# Mutating a nanobody against a bacterial uracil-DNA glycosylase-like protein

The target is a bacterial uracil-DNA glycosylase-like domain-containing protein.

Target sequence: MLPDYVAPGLRTVFCGMAAGPRSAELGLYYAGHGNRFWPVLFRAGLVQEPLTVGSEARLLALGIGLTDLAKGAWGVDAAVPAVAHDPDRLARFVETWRPRSLAFNGKRAAQVFLGRKRVGYGAQEVRGLPVWVLPSTSGAAARYWDETVWRAFGTALRLSG

Starting nanobody, numbered sequentially rather than by an antibody scheme: QVQLQESGGGLVQAGGSLRLSCAVSGSIFSINIMDWYRQAPGKQRELVASLFPGGFTYYADSVKGRFTITRDNAKNTVYLQMNSLKPEDTAVYYCHAIEIRGGAVTDYYDYWGQGTQVTVSS

The predicted pose of the binder on its target:
């Protein structure tokens, strides 16, 4: 189980479904083979130098937090049982920490949190909160990877502050 | 609607220079990011350079120090200055732009040019 990386008023908080197998084993976010999360931060202009697996504290210092929808489970998204999904915890997390935006790494966590069968990539506003749905950085999604949405997100974040 | 048109490609010998231009139809002020991508035969398209709001730039490691991206808002044009060219820089170069808009689920638009060939002979 990975810890939350959080502080009040962050620029954004990334939320995936749950830790993947290798991430859970190592205790590090997005550590799976082929995961594009750490490289895409630089390519999308979210950070000014490349970061690598294990840079969670550095990312937090830049105003960017990390959490997951299912803190009590791990695995690929299909292996995470529905009982482990905790959208109410995420709602309380947002109320407590007041991030300026929320960014879902993948559609599945967004669908659960928003209570919607379908979500599109990009931004929407939920009760005054900007919420971005981003293509999953998982190696399992590699065939359909398109960093354009991530680059749009990074640009939007830079424009806001 | 924004349209992008590249020019300035061609044949150049190794060590030489070229400047690519990307003419933007419509307002360049609506564009938040300008990029150059390239695609060599048999390879995946790769990001070469980006110009972000506030003047922040990104360069691929393979071109850092040799290529420079700039924009001229008065001429509605983005440039890629390519110096110290190498045969491995041979590719079709594409201009790309991202426009951020407020609103619904899709609040960004991206635009691609048609590409311009750069060939660097040894």
């Amino acid at each position: 189980m990975l810890p939350d990386y959080v502080a009040p008023g962050l620029r954004t908080v990334f939320c995936g479904m749950a830790a993947g197998p290798r991430s859970a084993e190592l205790g590090l976010y997005y550590a799976g083979h082929g995961n594009r999360f750490w490289p895409v931060l630089f390519r999308a202009g979210l950070v000014q130098e490349p970061l690598t697996v294990g840079s969670e504290a550095r990312l937090l210092a830049l105003g960017i937090g990390l959490t997951d929808l299912a803190k009590g489970a791990w695995g690929v998204d299909a292996a995470v049982p529905a009982v482990a999904h905790d959208p109410d915890r995420l709602a309380r997390f947002v109320e407590t920490w007041r991030p300026r935006s929320l960014a879902f790494n993948g559609k599945r966590a967004a669908q659960v949190f928003l209570g919607r069968k379908r979500v599109g990539y990009g931004a929407q506003e939920v009760r005054g909160l900007p919420v971005w749905v981003l293509p999953s950085t998982s190696g399992a999604a590699a065939r359909y990877w398109d960093e354009t949405v991530w680059r749009a997100f990074g640009t939007a974040l830079r424009l806001s502050g | 609607q924004v349209q992008l048109q590249e020019s300035g490609g061609g044949l150049v010998q190794a060590g030489g220079s070229l400047r690519l231009s990307c003419a933007v139809s419509g307002s360049i002020f609506s564009i938040n990011i300008m990029d150059w991508y390239r695609q060599a035969p048999g390879k995946q398209r790769e990001l070469v350079a980006s110009l972000f709001p506030g003047g922040f730039t990104y360069y691929a490691d393979s071109v850092k120090g040799r290529f420079t991206i700039t924009r001229d808002n008065a001429k509605n044009t983005v440039y890629l200055q390519m110096n110290s060219l190498k045969p491995e820089d041979t590719a079709v170069y594409y201009c790309h732009a991202i426009e951020i808009r407020g609103g619904a689920v899709t609040d960004y638009y991206d635009y691609w040019g048609q590409g311009t060939q750069v060939t660097v002979s040894s």

All structures and changes in binding described here are computed predictions, not measurements.

## D35P + Y58R

The candidate D35P + Y58R ranks worse than the starting nanobody, which remains the working design. In the binder, Asp35 of CDR1 forms a salt bridge with target Arg151, and Tyr58 of CDR2 rests against target Phe42. Proline removes the negative charge, and arginine replaces an aromatic ring with a flexible cation. Either could be costly, but the candidate cannot be placed reliably on the target.

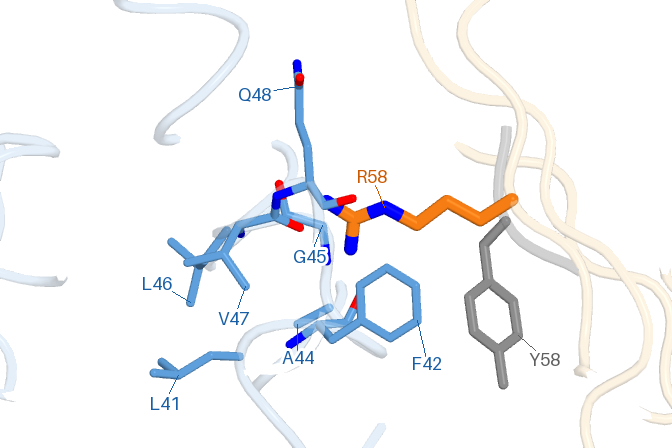
Y58R is overlaid on the working design's pose near target Phe42, Gly45 and Gln48, with the old side chain gray, the new one orange and target residues blue. Each close-up shows one of several predicted models, with close polar atoms joined by dashes; a bond that most other predictions lack is treated as absent in the text.

## F52R + D107Y

F52R + D107Y is predicted to be deleterious. Phe52 in CDR2 covers target Ala44 and Gly45, where a helix gives way to a loop, while Asp107 in CDR3 has no stable partner. The new binding geometry is uncertain, though arginine plausibly suits this small, uncharged patch less well than a flat ring.

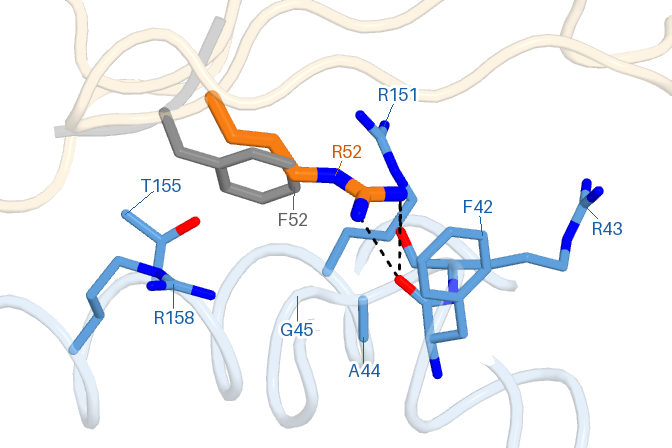
F52R is shown with target Ala44, Gly45, Arg151 and Arg158.

## D107G + Y108H

D107G + Y108H underperforms in silico. Tyr108 in CDR3 lies along a target helix, against Thr148, Val149 and Ala152. Histidine offers a smaller, more polar ring, and glycine next door may loosen the loop. No dependable model of the complex emerges to separate these effects.

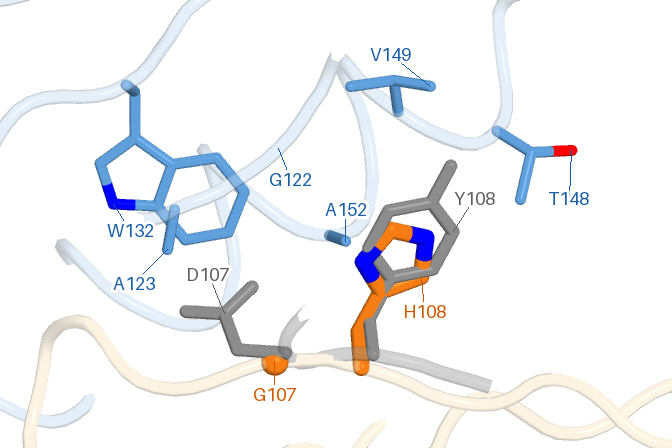
Y108H and D107G appear with target Trp132, Thr148, Val149 and Ala152.

## D35E + D110R

Predicted affinity falls with D35E + D110R. Glutamate keeps the charge that pairs with target Arg151, but its extra length may spoil the geometry. In CDR3, arginine reverses the charge of Asp110 and adds bulk beside target Thr148. Where either new side chain settles is unresolved.

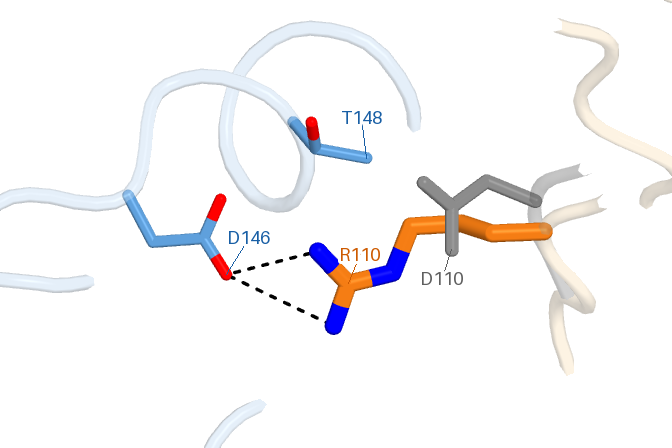
D110R is shown beside target Asp146 and Thr148.

## S50Y + F56Y

S50Y + F56Y gives a predicted loss. In CDR2, Ser50 hydrogen bonds to target Arg151, and Phe56 meets target Gln48 and Arg158. Tyrosine at 50 carries its hydroxyl much farther out than serine and may crowd the arginine, whereas the change at 56 is modest. Without a trustworthy pose, neither mutation can be cleared.

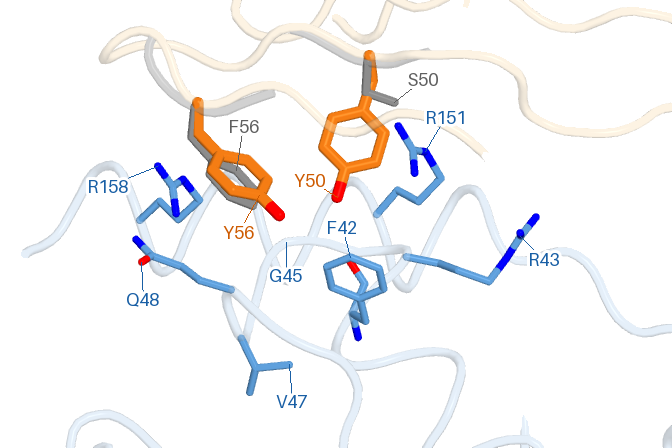
F56Y and S50Y are overlaid on the working design's pose near target Gln48, Arg151 and Arg158.

## F52M + Y108G

The pair F52M + Y108G ranks worse. It removes the binder's rings from both the target's Ala44–Gly45 patch and its helix around Ala152. Methionine is hydrophobic but flexible, and glycine has no side chain, so lost packing is a reasonable inference, although the model leaves the interface undefined.

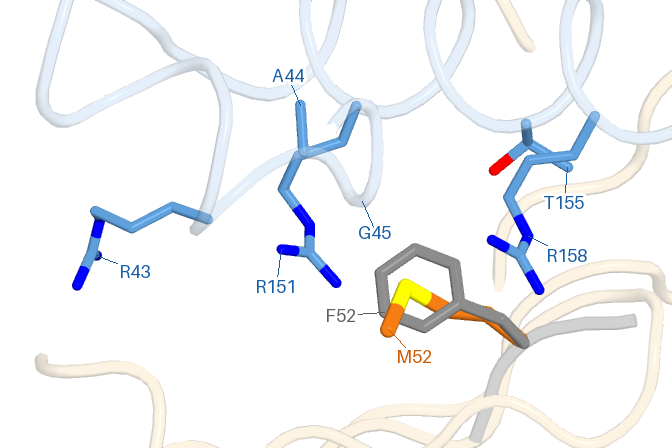
F52M is superimposed on the working design's pose beside target Ala44 and Gly45.

## A104L + Y108H

A predicted loss follows A104L + Y108H. Ala104 in CDR3 makes no lasting target contact, so leucine has no existing interaction to strengthen. Histidine again shrinks the ring that covers target Val149 and Ala152, making it the likelier cause, though the candidate's placement is unreliable.

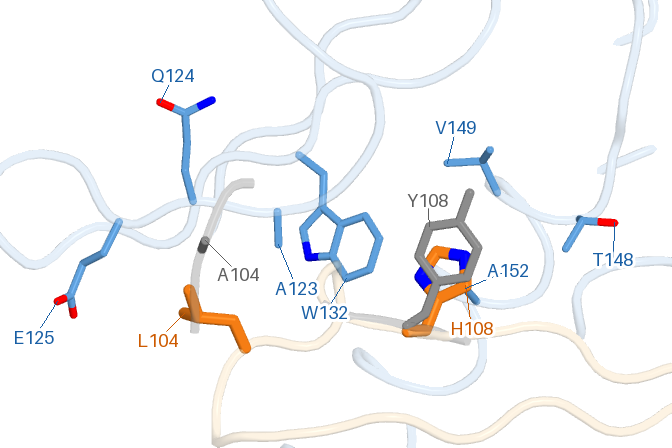
Y108H and A104L are laid onto the working design's pose near target Glu125, Trp132 and Ala152.

## V105I + D107Y

V105I + D107Y underperforms the working design in silico. Binder Val105 only grazes Ala123 and Gln124 on a target strand, and binder Asp107 has no consistent contact. Both mutations enlarge CDR3 side chains, but these sparse contacts do not explain the loss, and no clear new pose is available.

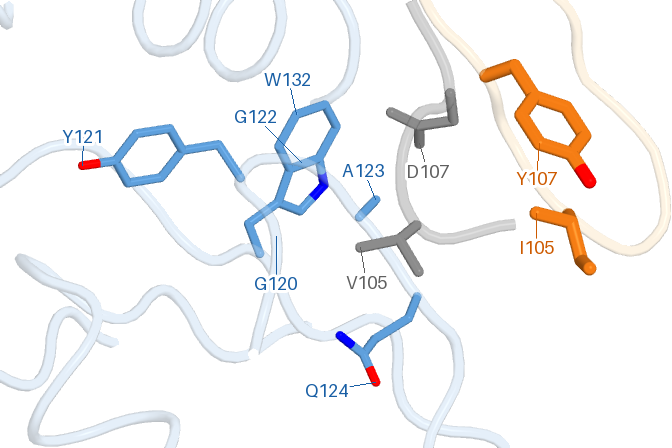
V105I and D107Y are overlaid on the working design's pose by target Ala123, Gln124 and Trp132.

## I100L + D107N

I100L + D107N is predicted to be neutral and is not carried forward. Ile100 in CDR3 contacts Ala152, Thr155 and Leu159 along the target helix. Leucine, similarly sized and hydrophobic, keeps this arrangement but trades Leu159 for Ala156. Binder Asn107 brushes target Ala123, against which binder Val105 now packs. The exchanges appear to balance.

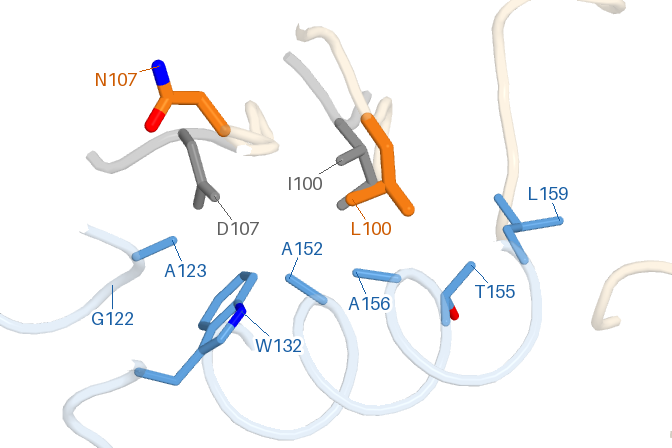
I100L and D107N are shown with target Ala123, Ala152, Thr155, Ala156 and Leu159.

## N32L + A104S

With N32L + A104S, predicted affinity falls. Asn32 in CDR1 lies just within reach of target Thr155 and Leu159, while binder Ala104 has no regular partner. Leucine might seem suited to a hydrophobic neighbor, but the complex is not modelled with confidence, and the original contacts offer no clear explanation.

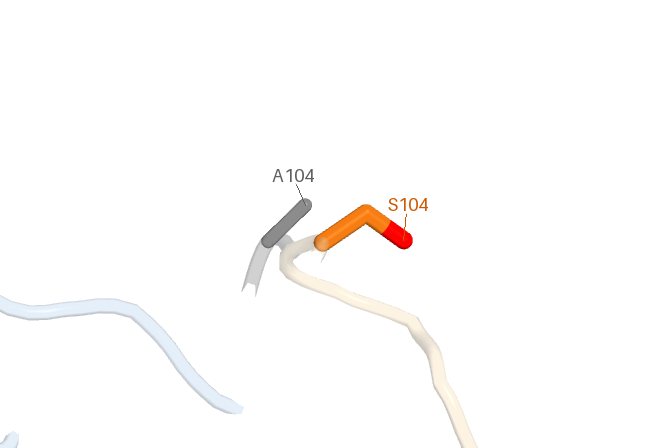
A104S is shown with no target residue near enough to draw.

## F52M + Y108H

The combination F52M + Y108H is predicted to be deleterious. Methionine replaces the ring over target Ala44 and Gly45, and histidine reduces the one facing target Ala152. As with glycine at 108, the pose is uncertain. Poorer packing at either site could be responsible.

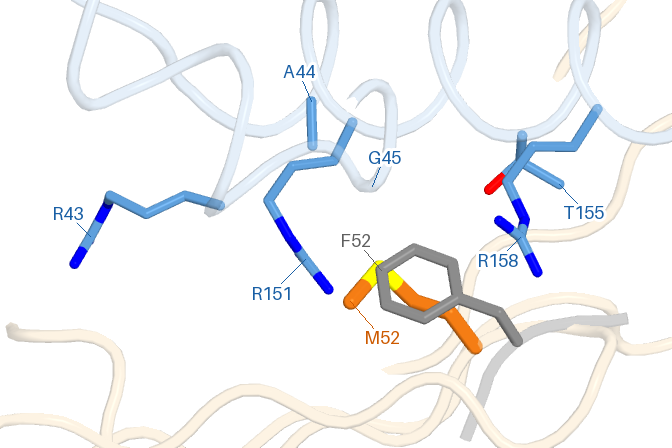
F52M appears among target Arg43, Ala44, Gly45 and Arg158.

## I100L + Y108G

I100L + Y108G ranks worse, so the working design is still the starting nanobody. Both original side chains press on the target helix around Ala152, and the candidate finds no convincing pose. Because I100L is tolerated alongside D107N, removal of binder Tyr108 is the more probable cause.

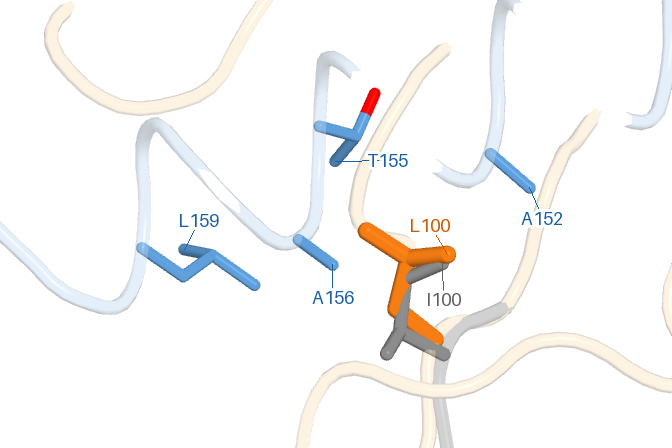
I100L is laid onto the working design's pose against target Ala152, Thr155, Ala156 and Leu159.

## F52Y + G54E

F52Y + G54E ranks better and becomes the working design. Where binder Phe52 simply covers target Ala44 and Gly45, Tyr52 hydrogen bonds to target Arg151 and the backbone of target Arg43. Binder Gly54 has no steady contact, but Glu54 forms a salt bridge with target Arg158.

Elsewhere, binder Ile100 gains target Ala156, binder Phe56 leaves target Gln48, and binder Pro53 loses its contact with target Leu159 and its backbone hydrogen bond to target Arg158. The new polar interactions on this arginine-rich surface seem to outweigh the losses, though neither mutation can be credited alone.

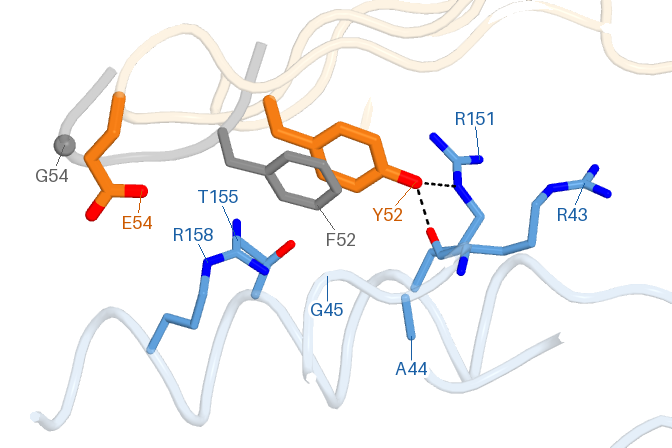
F52Y and G54E are shown with target Arg43, Arg151 and Arg158.

## I33T + F56G

I33T + F56G brings a large predicted gain, and both mutations are carried forward. Ile33 in CDR1 leans on target Arg151 and Thr155. Threonine, also branched but smaller and polar, keeps the Thr155 packing and adds a hydrogen bond to it. Binder Phe56, by now against target Phe42, becomes a glycine that only skims target Gln48 and Arg158.

Binder Asn32 settles onto target Thr155 and Leu159, and framework Leu47 onto target Arg151, while binder Val105 loses packing with target Gln124. The smaller residues may let the nanobody sit closer to the helix, but their separate contributions are unknown.

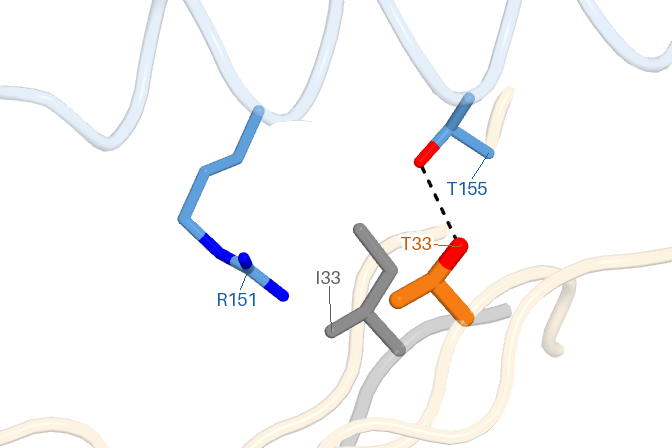
I33T is shown beside target Arg151 and Thr155.

## S50Y + Y58W

Predicted affinity falls sharply with S50Y + Y58W. In the working design, Ser50 hydrogen bonds to target Arg151, and Tyr58 lies against target Phe42 and Arg43, hydrogen bonding to the latter. Both replacements are bulkier, and tryptophan lacks the hydroxyl. Crowding and lost hydrogen bonds are plausible, although no reliable structure confirms them.

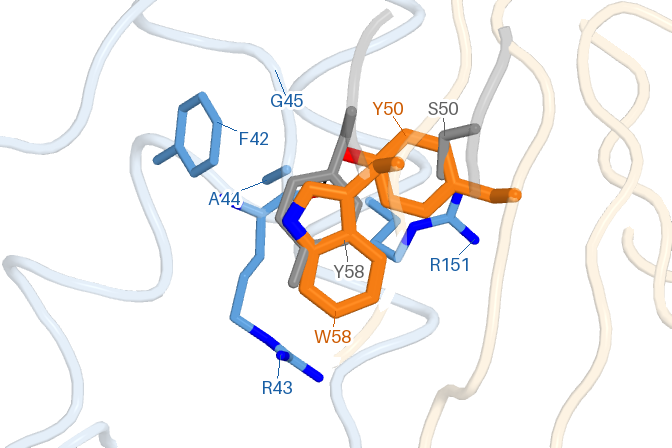
S50Y and Y58W appear with target Phe42, Arg43 and Arg151.

## T33G + I100F

T33G + I100F ranks far worse. Glycine removes the side chain that hydrogen bonds to target Thr155. Phenylalanine puts a rigid ring where binder Ile100 fits among target Ala152, Thr155, Ala156 and Leu159. The new interface cannot be resolved, but one site may be left hollow and the other overfilled.

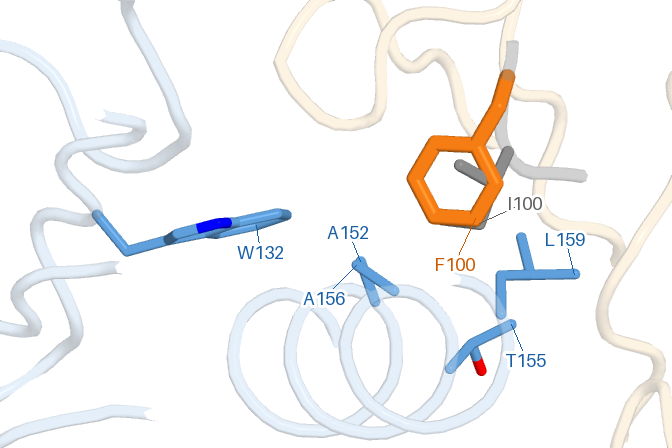
I100F is shown with target Trp132, Ala152, Thr155, Ala156 and Leu159.

## Y52Q + P53T

Y52Q + P53T is predicted to be strongly deleterious. In the working design, Tyr52 hydrogen bonds to the target backbone at Arg43 and Gly45 and covers target Ala44, Gly45 and Arg158. Glutamine retains only the Arg158 contact. Binder Pro53 meets target Thr155, Arg158 and Leu159, with a backbone hydrogen bond to Arg158 again present, whereas threonine keeps only Leu159.

Binder Thr33 gains a hydrogen bond to target Arg158 but loses packing on target Thr155, and binder Leu47 and Ile100 release target Arg43 and Ala152, respectively. The rigid tyrosine–proline pair thus appears to support contacts beyond its own.

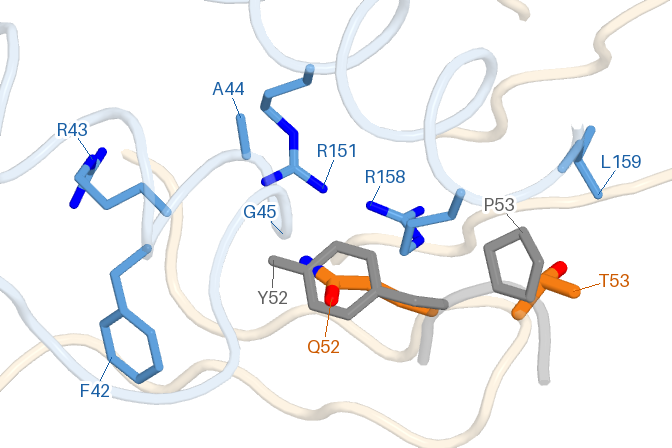
Y52Q and P53T are shown with target Arg43, Gly45, Arg158 and Leu159.

## G56F + V105G

G56F + V105G outperforms the working design in silico and replaces it. Where glycine scarcely reaches the target, the restored Phe56 spreads across target Phe42, Gly45, Gln48 and Arg158. Binder position 105 stays peripheral, shifting from target Ala123, Gln124 and Glu125 to Ala123, Trp132 and Ala156, while binder Thr106 gains packing on target Gln124.

The ring, a more flexible CDR3, or both may account for the gain. The result also hints that the earlier I33T + F56G gain owes more to threonine than to removing the ring.

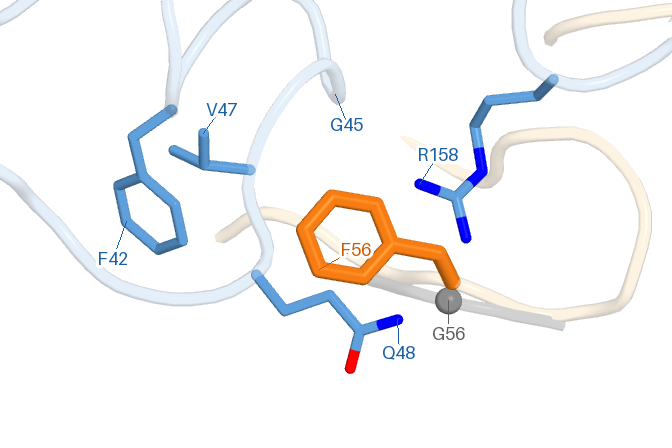
G56F is shown with target Phe42, Gly45, Gln48 and Arg158.

## The design with I33T + F52Y + G54E + V105G

The best design overall carries I33T + F52Y + G54E + V105G. It ranks far better than the start, and its interface is predicted with confidence.

Final sequence: QVQLQESGGGLVQAGGSLRLSCAVSGSIFSINTMDWYRQAPGKQRELVASLYPEGFTYYADSVKGRFTITRDNAKNTVYLQMNSLKPEDTAVYYCHAIEIRGGAGTDYYDYWGQGTQVTVSS

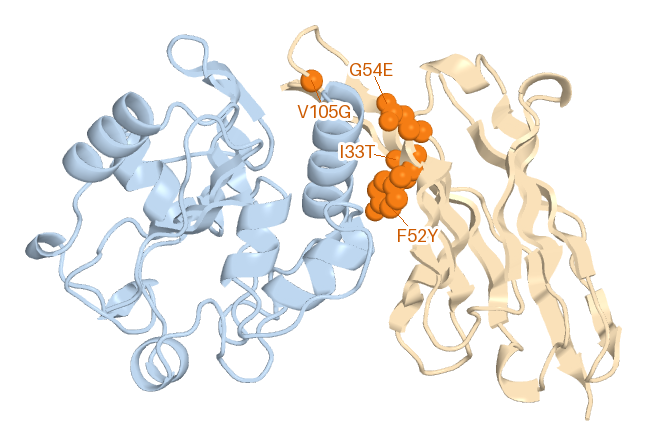
The whole final complex is shown with the target pale blue, the binder pale orange and side chains that differ from the start as orange spheres.

The predictions favor a binder that surrounds target Arg151 with polar partners: an acidic Asp35 and the hydroxyls of Tyr37, Ser50 and Tyr52. Along the same target helix, they favor a small hydrogen-bonding Thr33 at target Thr155, with compact hydrophobic packing from binder Pro53, Ile98 and Ile100, where leucine also seems tolerated.

Aromatic rings cover the flanks. Binder Tyr52, Phe56 and Tyr58 engage the target stretch from Phe42 to Gln48, and binder Tyr108 lies against target Trp132 and Ala152. Binder Glu54 and Gly105 are less certain requirements, since neither is among the final contacts and the Glu54 salt bridge is no longer evident.

The predictions disfavor candidates that remove the ring at binder position 52, shrink Tyr108, replace Asp35 or Tyr58, or put large aromatic residues at 50 or 100. Because all mutations come in pairs, these preferences are inferences about each position.